Client: How can a binder cover a greasy patch of helices while accommodating the charged side chains around its rim? That is the problem at this site on an archaeal DUF3795 domain-containing protein.

The target sequence: MSNLFSPCGINCAACPWYKGEMEPQCAGCYAVEGKPFWGTCEAFSCAAEHGVEHCGLCSDFPCREFMTRYDPREGPENALMRAGLLAYRAKYGDEEALELLEKAESYEKPE

The starting minibinder, 87 residues long: QSERERRRIRRIIRKLIIFITRLLRKRAKKFSDEELEEFVISLIRNEKLNRKAGEEYTEDDVREMIEFILEFIDEEDKKELEEELNQ

This is the structural model for those sequences.
Amino acid sequence: MSNLFSPCGINCAACPWYKGEMEPQCAGCYAVEGKPFWGTCEAFSCAAEHGVEHCGLCSDFPCREFMTRYDPREGPENALMRAGLLAYRAKYGDEEALELLEKAESYEKPE
Amino acid sequence: QSERERRRIRRIIRKLIIFITRLLRKRAKKFSDEELEEFVISLIRNEKLNRKAGEEYTEDDVREMIEFILEFIDEEDKKELEEELNQ
Repeated sequence: MSNLFSPCGINCAACPWYKGEMEPQCAGCYAVEGKPFWGTCEAFSCAAEHGVEHCGLCSDFPCREFMTRYDPREGPENALMRAGLLAYRAKYGDEEALELLEKAESYEKPE
Repeated sequence: QSERERRRIRRIIRKLIIFITRLLRKRAKKFSDEELEEFVISLIRNEKLNRKAGEEYTEDDVREMIEFILEFIDEEDKKELEEELNQ
């Protein structure tokens, strides 16, 4: 289980609080066991109640909570990234997903 | 673009993302490891379709998202996509 991911599909490496650019610094959802600086994370609690490590392993995925997790006004703006990371983590695990992120930084998109 | 047009575009985008998410989950074994890797990398790097809060999607964005999806799906999935979009 990696500190660079969350149960809801966030890539913590891009988060200002995880990177230490904002205060207080966040140690990652798994490290704080779902109790980040802003409160108690319902997505972490929901995953734990369903017996899964992250939302991509849940039989109800994708659900309404997934589609509105960040901010209902934002709609699906980050949903593609989150869905992709959750699906990849579900199939290959978090270590492979970290390698994928490294490849993505150097990827030259086709045509 | 009018508020009605913006609501229509947001509804279409939501359908497309749900479609992509189901595709990834239900049909991962239909992709080779290389195809799945490329698809997921493409999703992560699509800055246009992973917009920040407050940025509005346009008709061109809908077309581009559909074109993106079509690059990665077979004929069965294309028929399913067409059915979802015609509702």

Consultant: The binder's first two helices lay hydrophobic side chains across target Leu80, Ala83, Gly84 and Leu100, with polar contacts at the edges. Every structure and outcome here is computed rather than measured. Mutations are always in the binder, and each mutant is built on and compared with the running best.

Client: Tell me if Thr21Leu with Leu43Ser compromises predicted binding.

Consultant: Yes, it is compromised. Binder Thr21 lies against target Pro62 and Ala83, and binder Leu43 against target Leu80; the mutant has no reliable placement. Leucine may crowd the first site, or serine may leave the second uncovered.

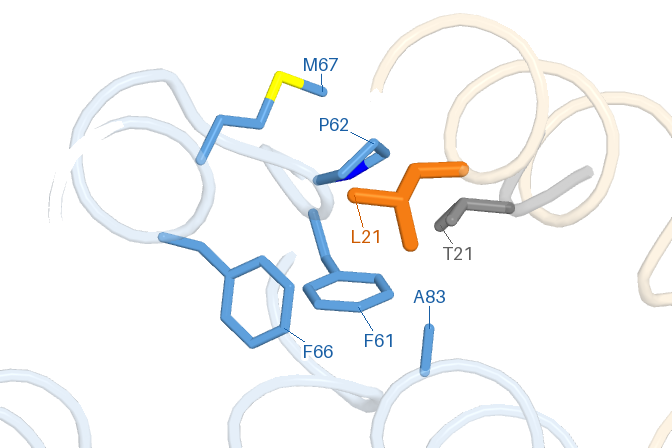
Thr21Leu near target Pro62 and Ala83, with the old side chain gray, the new one orange and target residues blue. Dashes in these pictures mark polar contacts in a single prediction; the description keeps to bonds found in a majority of the models.

Client: Consider Ile20Gln. Does it raise, lower, or preserve predicted binding?

Consultant: Lowers it. Ile20, on binder helix 1, also covers target Leu80. The mutant's position is uncertain, but a polar amide is probably a poor partner for that leucine.

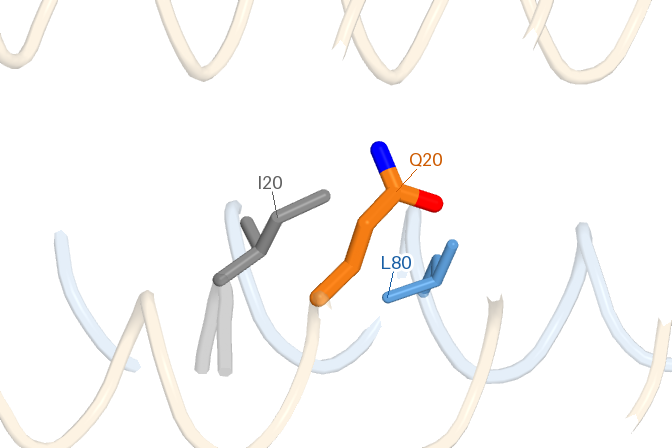
Ile20Gln beside target Leu80.

Client: What is your verdict on Asp33Ile with Asn50Gln: a help, a hindrance, or neither?

Consultant: A large predicted hindrance. On binder helix 2, Asp33 hydrogen-bonds to target Tyr92, while Asn50 only grazes the target around Asn78. The mutant cannot be placed confidently. Isoleucine's side chain cannot make that bond, though either mutation could be responsible.

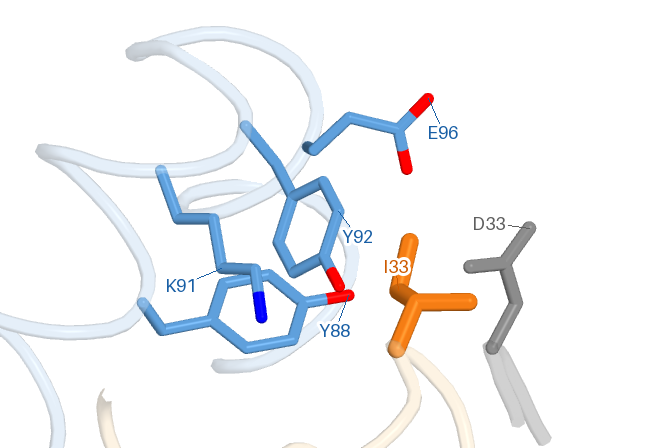
Asp33Ile near target Tyr88, Lys91 and Tyr92.

Client: Describe how the mutant with Leu43Arg and Lys52Tyr binds compared with the running best.

Consultant: It is predicted to bind far more weakly, with no dependable arrangement. Lys52, in a binder loop, hardly reaches target Glu77, so the likelier cause is a charge replacing the leucine that covers target Leu80.

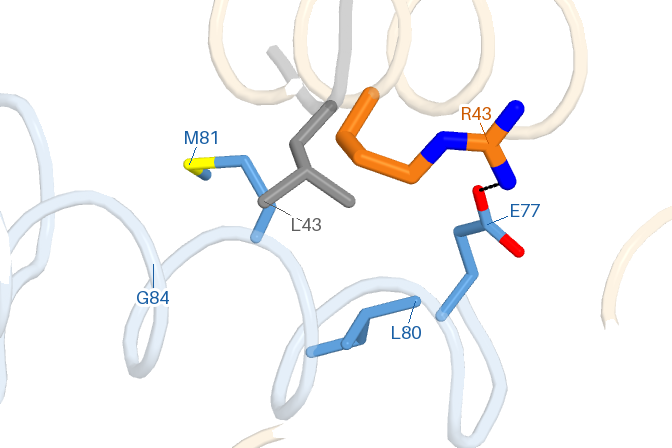
Leu43Arg near target Leu80, Met81 and Gly84.

Client: Does Arg14Met with Glu37Lys make the association less stable?

Consultant: Yes, the modelled association is less stable. Binder Arg14 just brushes target Met67, whereas binder Glu37 touches target Leu100 and forms a salt bridge with target Lys103. The new geometry is unresolved, but reversing the charge could turn attraction into repulsion.

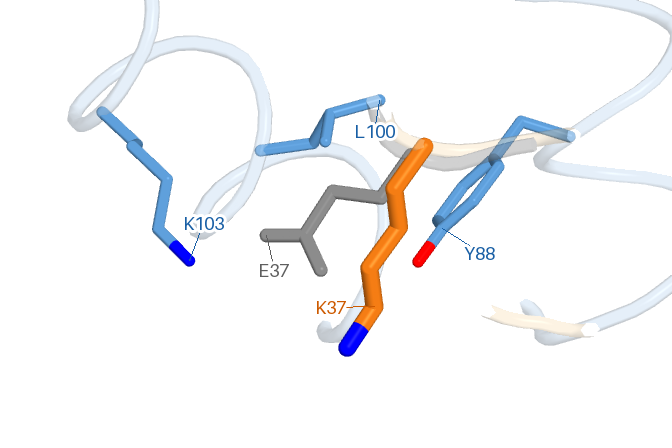
Glu37Lys near target Tyr88, Leu100 and Lys103.

Client: Tell me if Asn50Leu with Arg51Lys compromises binding.

Consultant: Yes, predicted binding is severely compromised. Both original binder residues only skim the target near Glu77, and the mutant has no trustworthy placement. The contacts don't explain so large a loss.

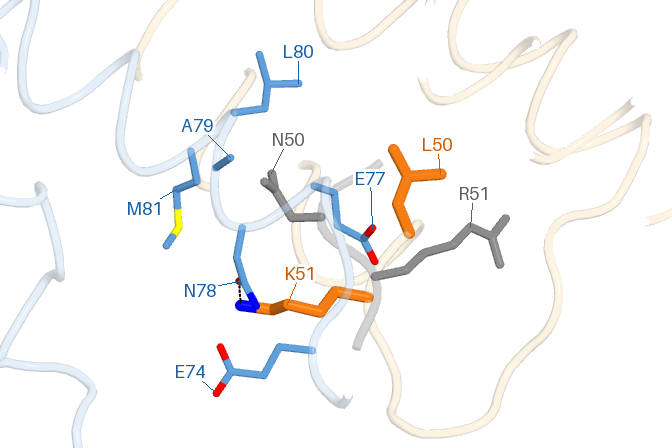
Arg51Lys and Asn50Leu near target Glu77, Asn78, Leu80 and Met81.

Client: Consider Arg25Lys with Ile41Leu. Does the pair raise, lower, or preserve predicted binding?

Consultant: Lowers it. Binder Arg25 hydrogen-bonds to the target backbone at Cys58 and Phe61, and binder Ile41 rests on target Leu100, Ala104 and Tyr107. Both mutations conserve chemistry but alter shape, and without a reliable mutant structure I cannot say which matters.

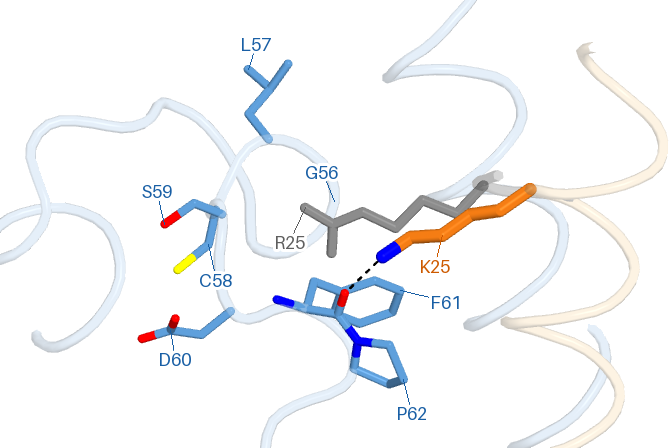
Arg25Lys near target Cys58, Ser59 and Phe61.

Client: Could you give me your verdict on Ile18Leu with Ile44Phe?

Consultant: A major hindrance to predicted binding. Binder Ile18 meets target Met67, and binder Ile44 meets target Ala104. No clear binding mode emerges; perhaps the ring is too bulky, though the altered branching at position 18 could contribute.

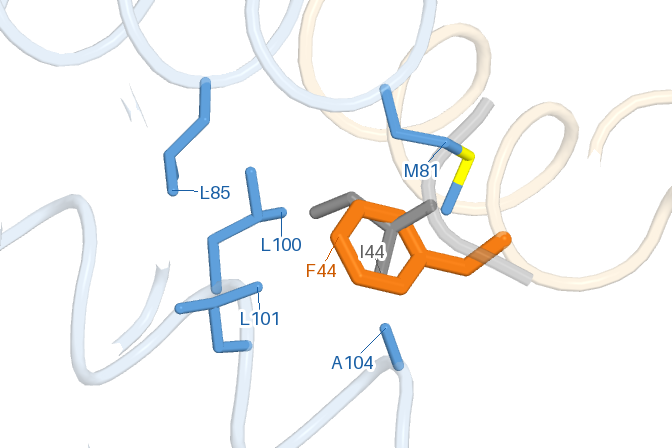
Ile44Phe near target Met81, Leu85 and Ala104.

Client: Describe how Ile12Leu with Glu37Arg compares with the running best.

Consultant: This mutant is expected to bind far more weakly, and its placement is uncertain. Binder Ile12 has no consistent target contact. Again a positive residue replaces the partner of target Lys103, which suggests that the negative charge matters.

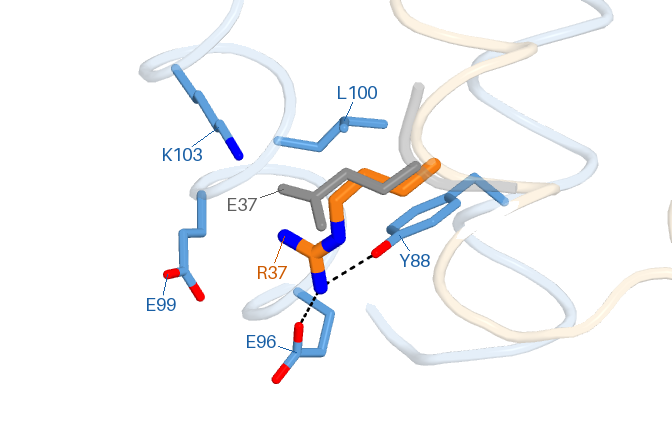
Glu37Arg near target Tyr88, Leu100 and Lys103.

Client: Does Arg14Lys with Asn50Leu destabilize the association?

Consultant: Yes, the computed association is far less stable, with no settled geometry. The original residues' faint contacts, near target Met67 and Asn78 respectively, offer little explanation. Replacing binder Asn50 keeps accompanying large losses, but always alongside another mutation.

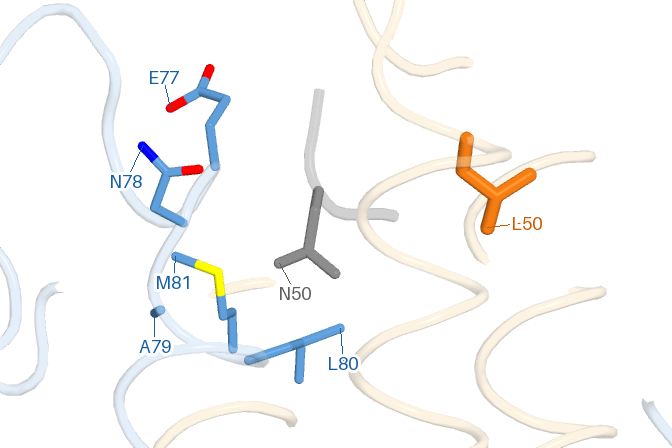
Asn50Leu, laid onto the earlier design's pose, near target Asn78, Leu80 and Met81.

Client: Tell me if Lys29Glu compromises binding.

Consultant: No, predicted binding is about the same. Lys29, on binder helix 1, has no lasting target contact, and glutamate scarcely reaches target Lys91, perhaps too little for the opposite charges to help. Contacts elsewhere come and go. The starting design remains the running best.

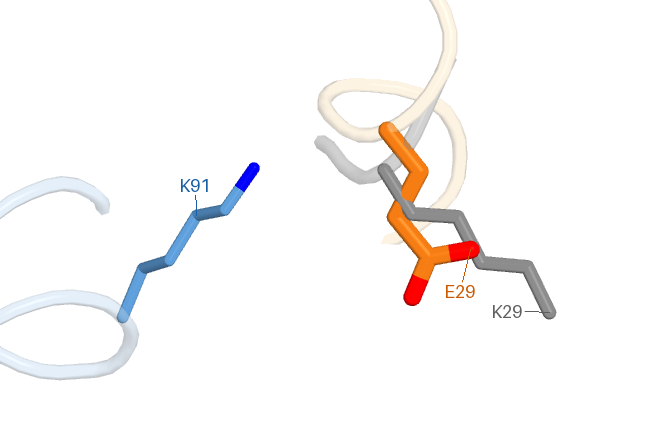
Lys29Glu near target Lys91.

Client: Consider Thr21Ser with Gly54Asp. Does the pair raise, lower, or preserve predicted binding?

Consultant: Raises it, and both mutations carry forward. Binder Thr21 touches target Pro62 and Ala83, whereas serine touches target Phe61 and Pro62; binder Ile44 also gains target Met81. Losing a methyl group may let helix 1 settle against the target loop. Binder loop position 54 makes no steady contact either way, but could contribute indirectly.

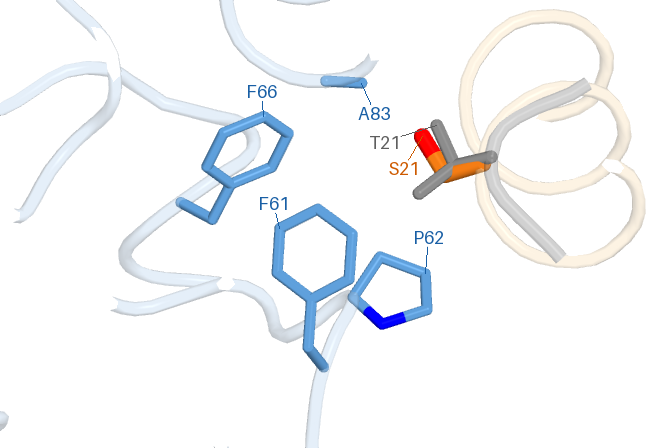
Thr21Ser near target Phe61, Pro62 and Ala83.

Client: Is Arg25Lys with Lys48Met a help, a hindrance, or neither?

Consultant: A predicted help, giving a new running best. Binder Lys25 leans on target Phe61 without arginine's hydrogen bonds to the backbone. On binder helix 2, Met48 reaches target Glu105, where lysine has no steady contact. Binder Ile13, Leu24 and Leu36 gain target Pro76, Gly84 and Tyr88 respectively, while some other contacts disappear. Since Arg25Lys fares worse alongside Ile41Leu, the accompanying mutation or the changed background probably matters.

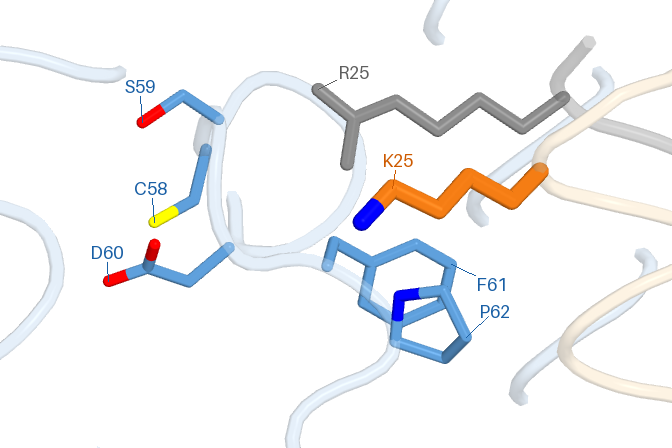
Arg25Lys beside the target loop from Cys58 to Pro62.

Client: Describe how the mutant with Arg27Met and Val40Ile binds compared with the running best.

Consultant: Far more weakly, by prediction. Binder Arg27 has no regular target contact, but binder Val40 nestles against target Gly84, Tyr88 and Leu100. The mutant's fit is unclear; there may be no room for even an extra carbon.

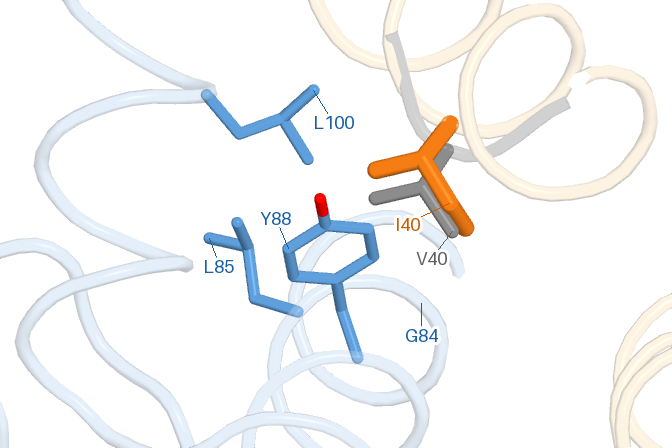
Val40Ile near target Gly84, Tyr88 and Leu100.

Client: Does Ile20Trp with Met48Tyr make the association less stable?

Consultant: Yes, much less stable in the model. Large rings replace the side chains that meet target Leu80 and Glu105, and no convincing arrangement results. Crowding at either site is plausible.

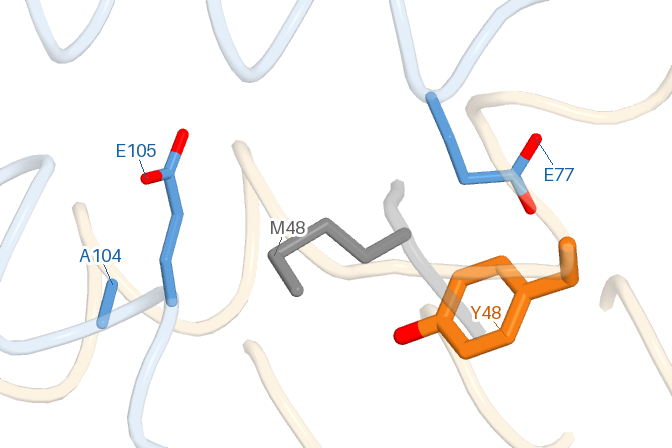
Met48Tyr, laid onto the earlier design's pose, near target Glu77, Ala104 and Glu105.

Client: Tell me if Leu36Lys with Leu43Lys compromises binding.

Consultant: Yes, predicted binding falls sharply. These leucines on binder helix 2 cover target Tyr88 and Leu80. The lysines cannot be located reliably, but burying their charges would probably cost favorable interactions with water.

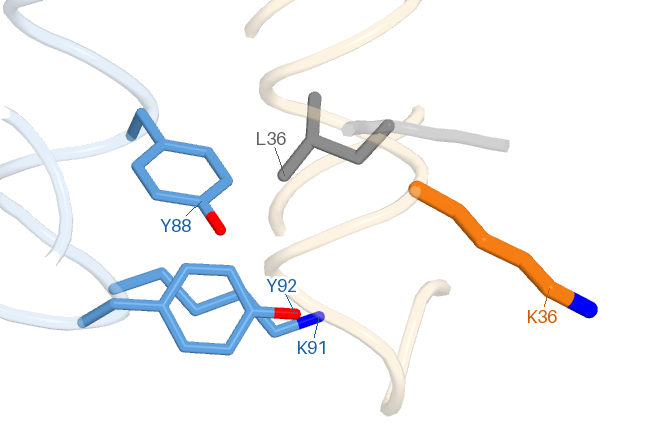
Leu36Lys, laid onto the earlier design's pose, near target Tyr88, Lys91 and Tyr92.

Client: Consider Leu36Phe. Does it raise, lower, or preserve predicted binding?

Consultant: Raises it, and the mutation is kept. Where leucine touches target Tyr88, phenylalanine spreads across target Ala87, Tyr88, Lys91 and Tyr92. Its broad ring likely suits a surface made of tyrosines and lysine's hydrocarbon stem. Elsewhere, binder Ile13 gains target Tyr70 and binder Asp33 loses target Tyr92, among other shifts.

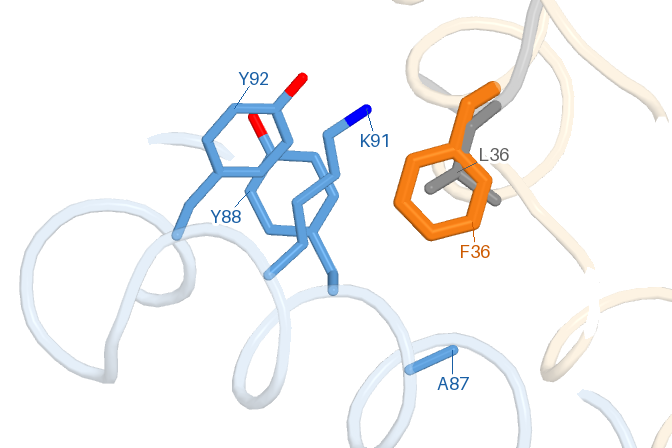
Leu36Phe near target Ala87, Tyr88, Lys91 and Tyr92.

Client: And your verdict on Leu24Arg: a help, a hindrance, or neither?

Consultant: A large predicted hindrance. Leu24, on binder helix 1, lies over target Ala83 and Gly84. The mutant finds no secure position, probably because those small residues offer no counterpart for a long, charged side chain.

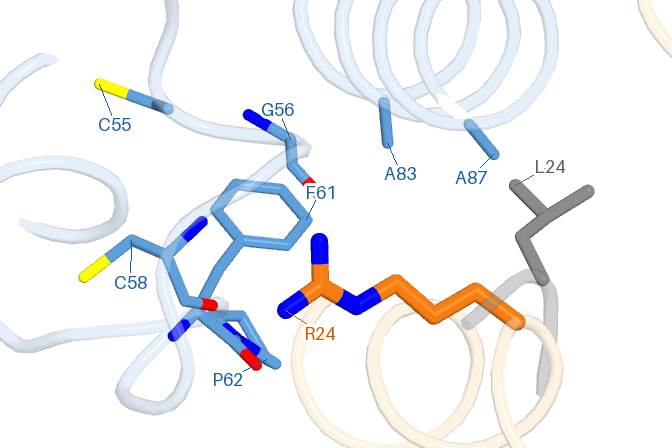
Leu24Arg, laid onto the earlier design's pose, near target Phe61, Ala83 and Ala87.

Client: Which design is best overall?

Consultant: The one carrying Thr21Ser, Arg25Lys, Leu36Phe, Lys48Met and Gly54Asp. Its predicted binding is far better than the starting design's, and its interface is modelled confidently.

Its sequence: QSERERRRIRRIIRKLIIFISRLLKKRAKKFSDEEFEEFVISLIRNEMLNRKADEEYTEDDVREMIEFILEFIDEEDKKELEEELNQ

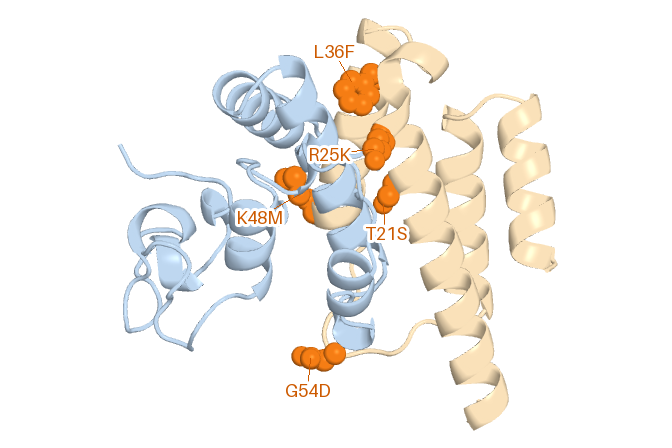
The final complex, with the target pale blue, the binder pale orange and side chains that differ from the start as orange spheres.

Client: So what does this target want from a binder?

Consultant: The predictions favor a closely fitted hydrophobic center. Binder Ile20 and Leu43 cover target Leu80, binder Leu24 and Val40 flank target Gly84, and binder Ile41 and Ile44 meet target Leu100 and Ala104. Binder Ile13, Ile17 and Ile18 extend that surface toward target Met67, Tyr70 and Pro76. Phenylalanine at binder position 36 is the only improvement traceable to a single mutation.

At the rim, they favor an acidic binder residue 37 facing target Lys103, a small serine at binder position 21 and methionine at 48, though that evidence comes from paired mutations. Binder position 25 can reach the target loop's backbone with arginine or, as in the final model, lysine.

They argue against polar or charged side chains in the hydrophobic center, a positive charge at binder position 37 and, more tentatively, extra bulk at binder positions 20, 40 and 44. Replacing binder Asn50 also looks risky, although its contacts do not show why.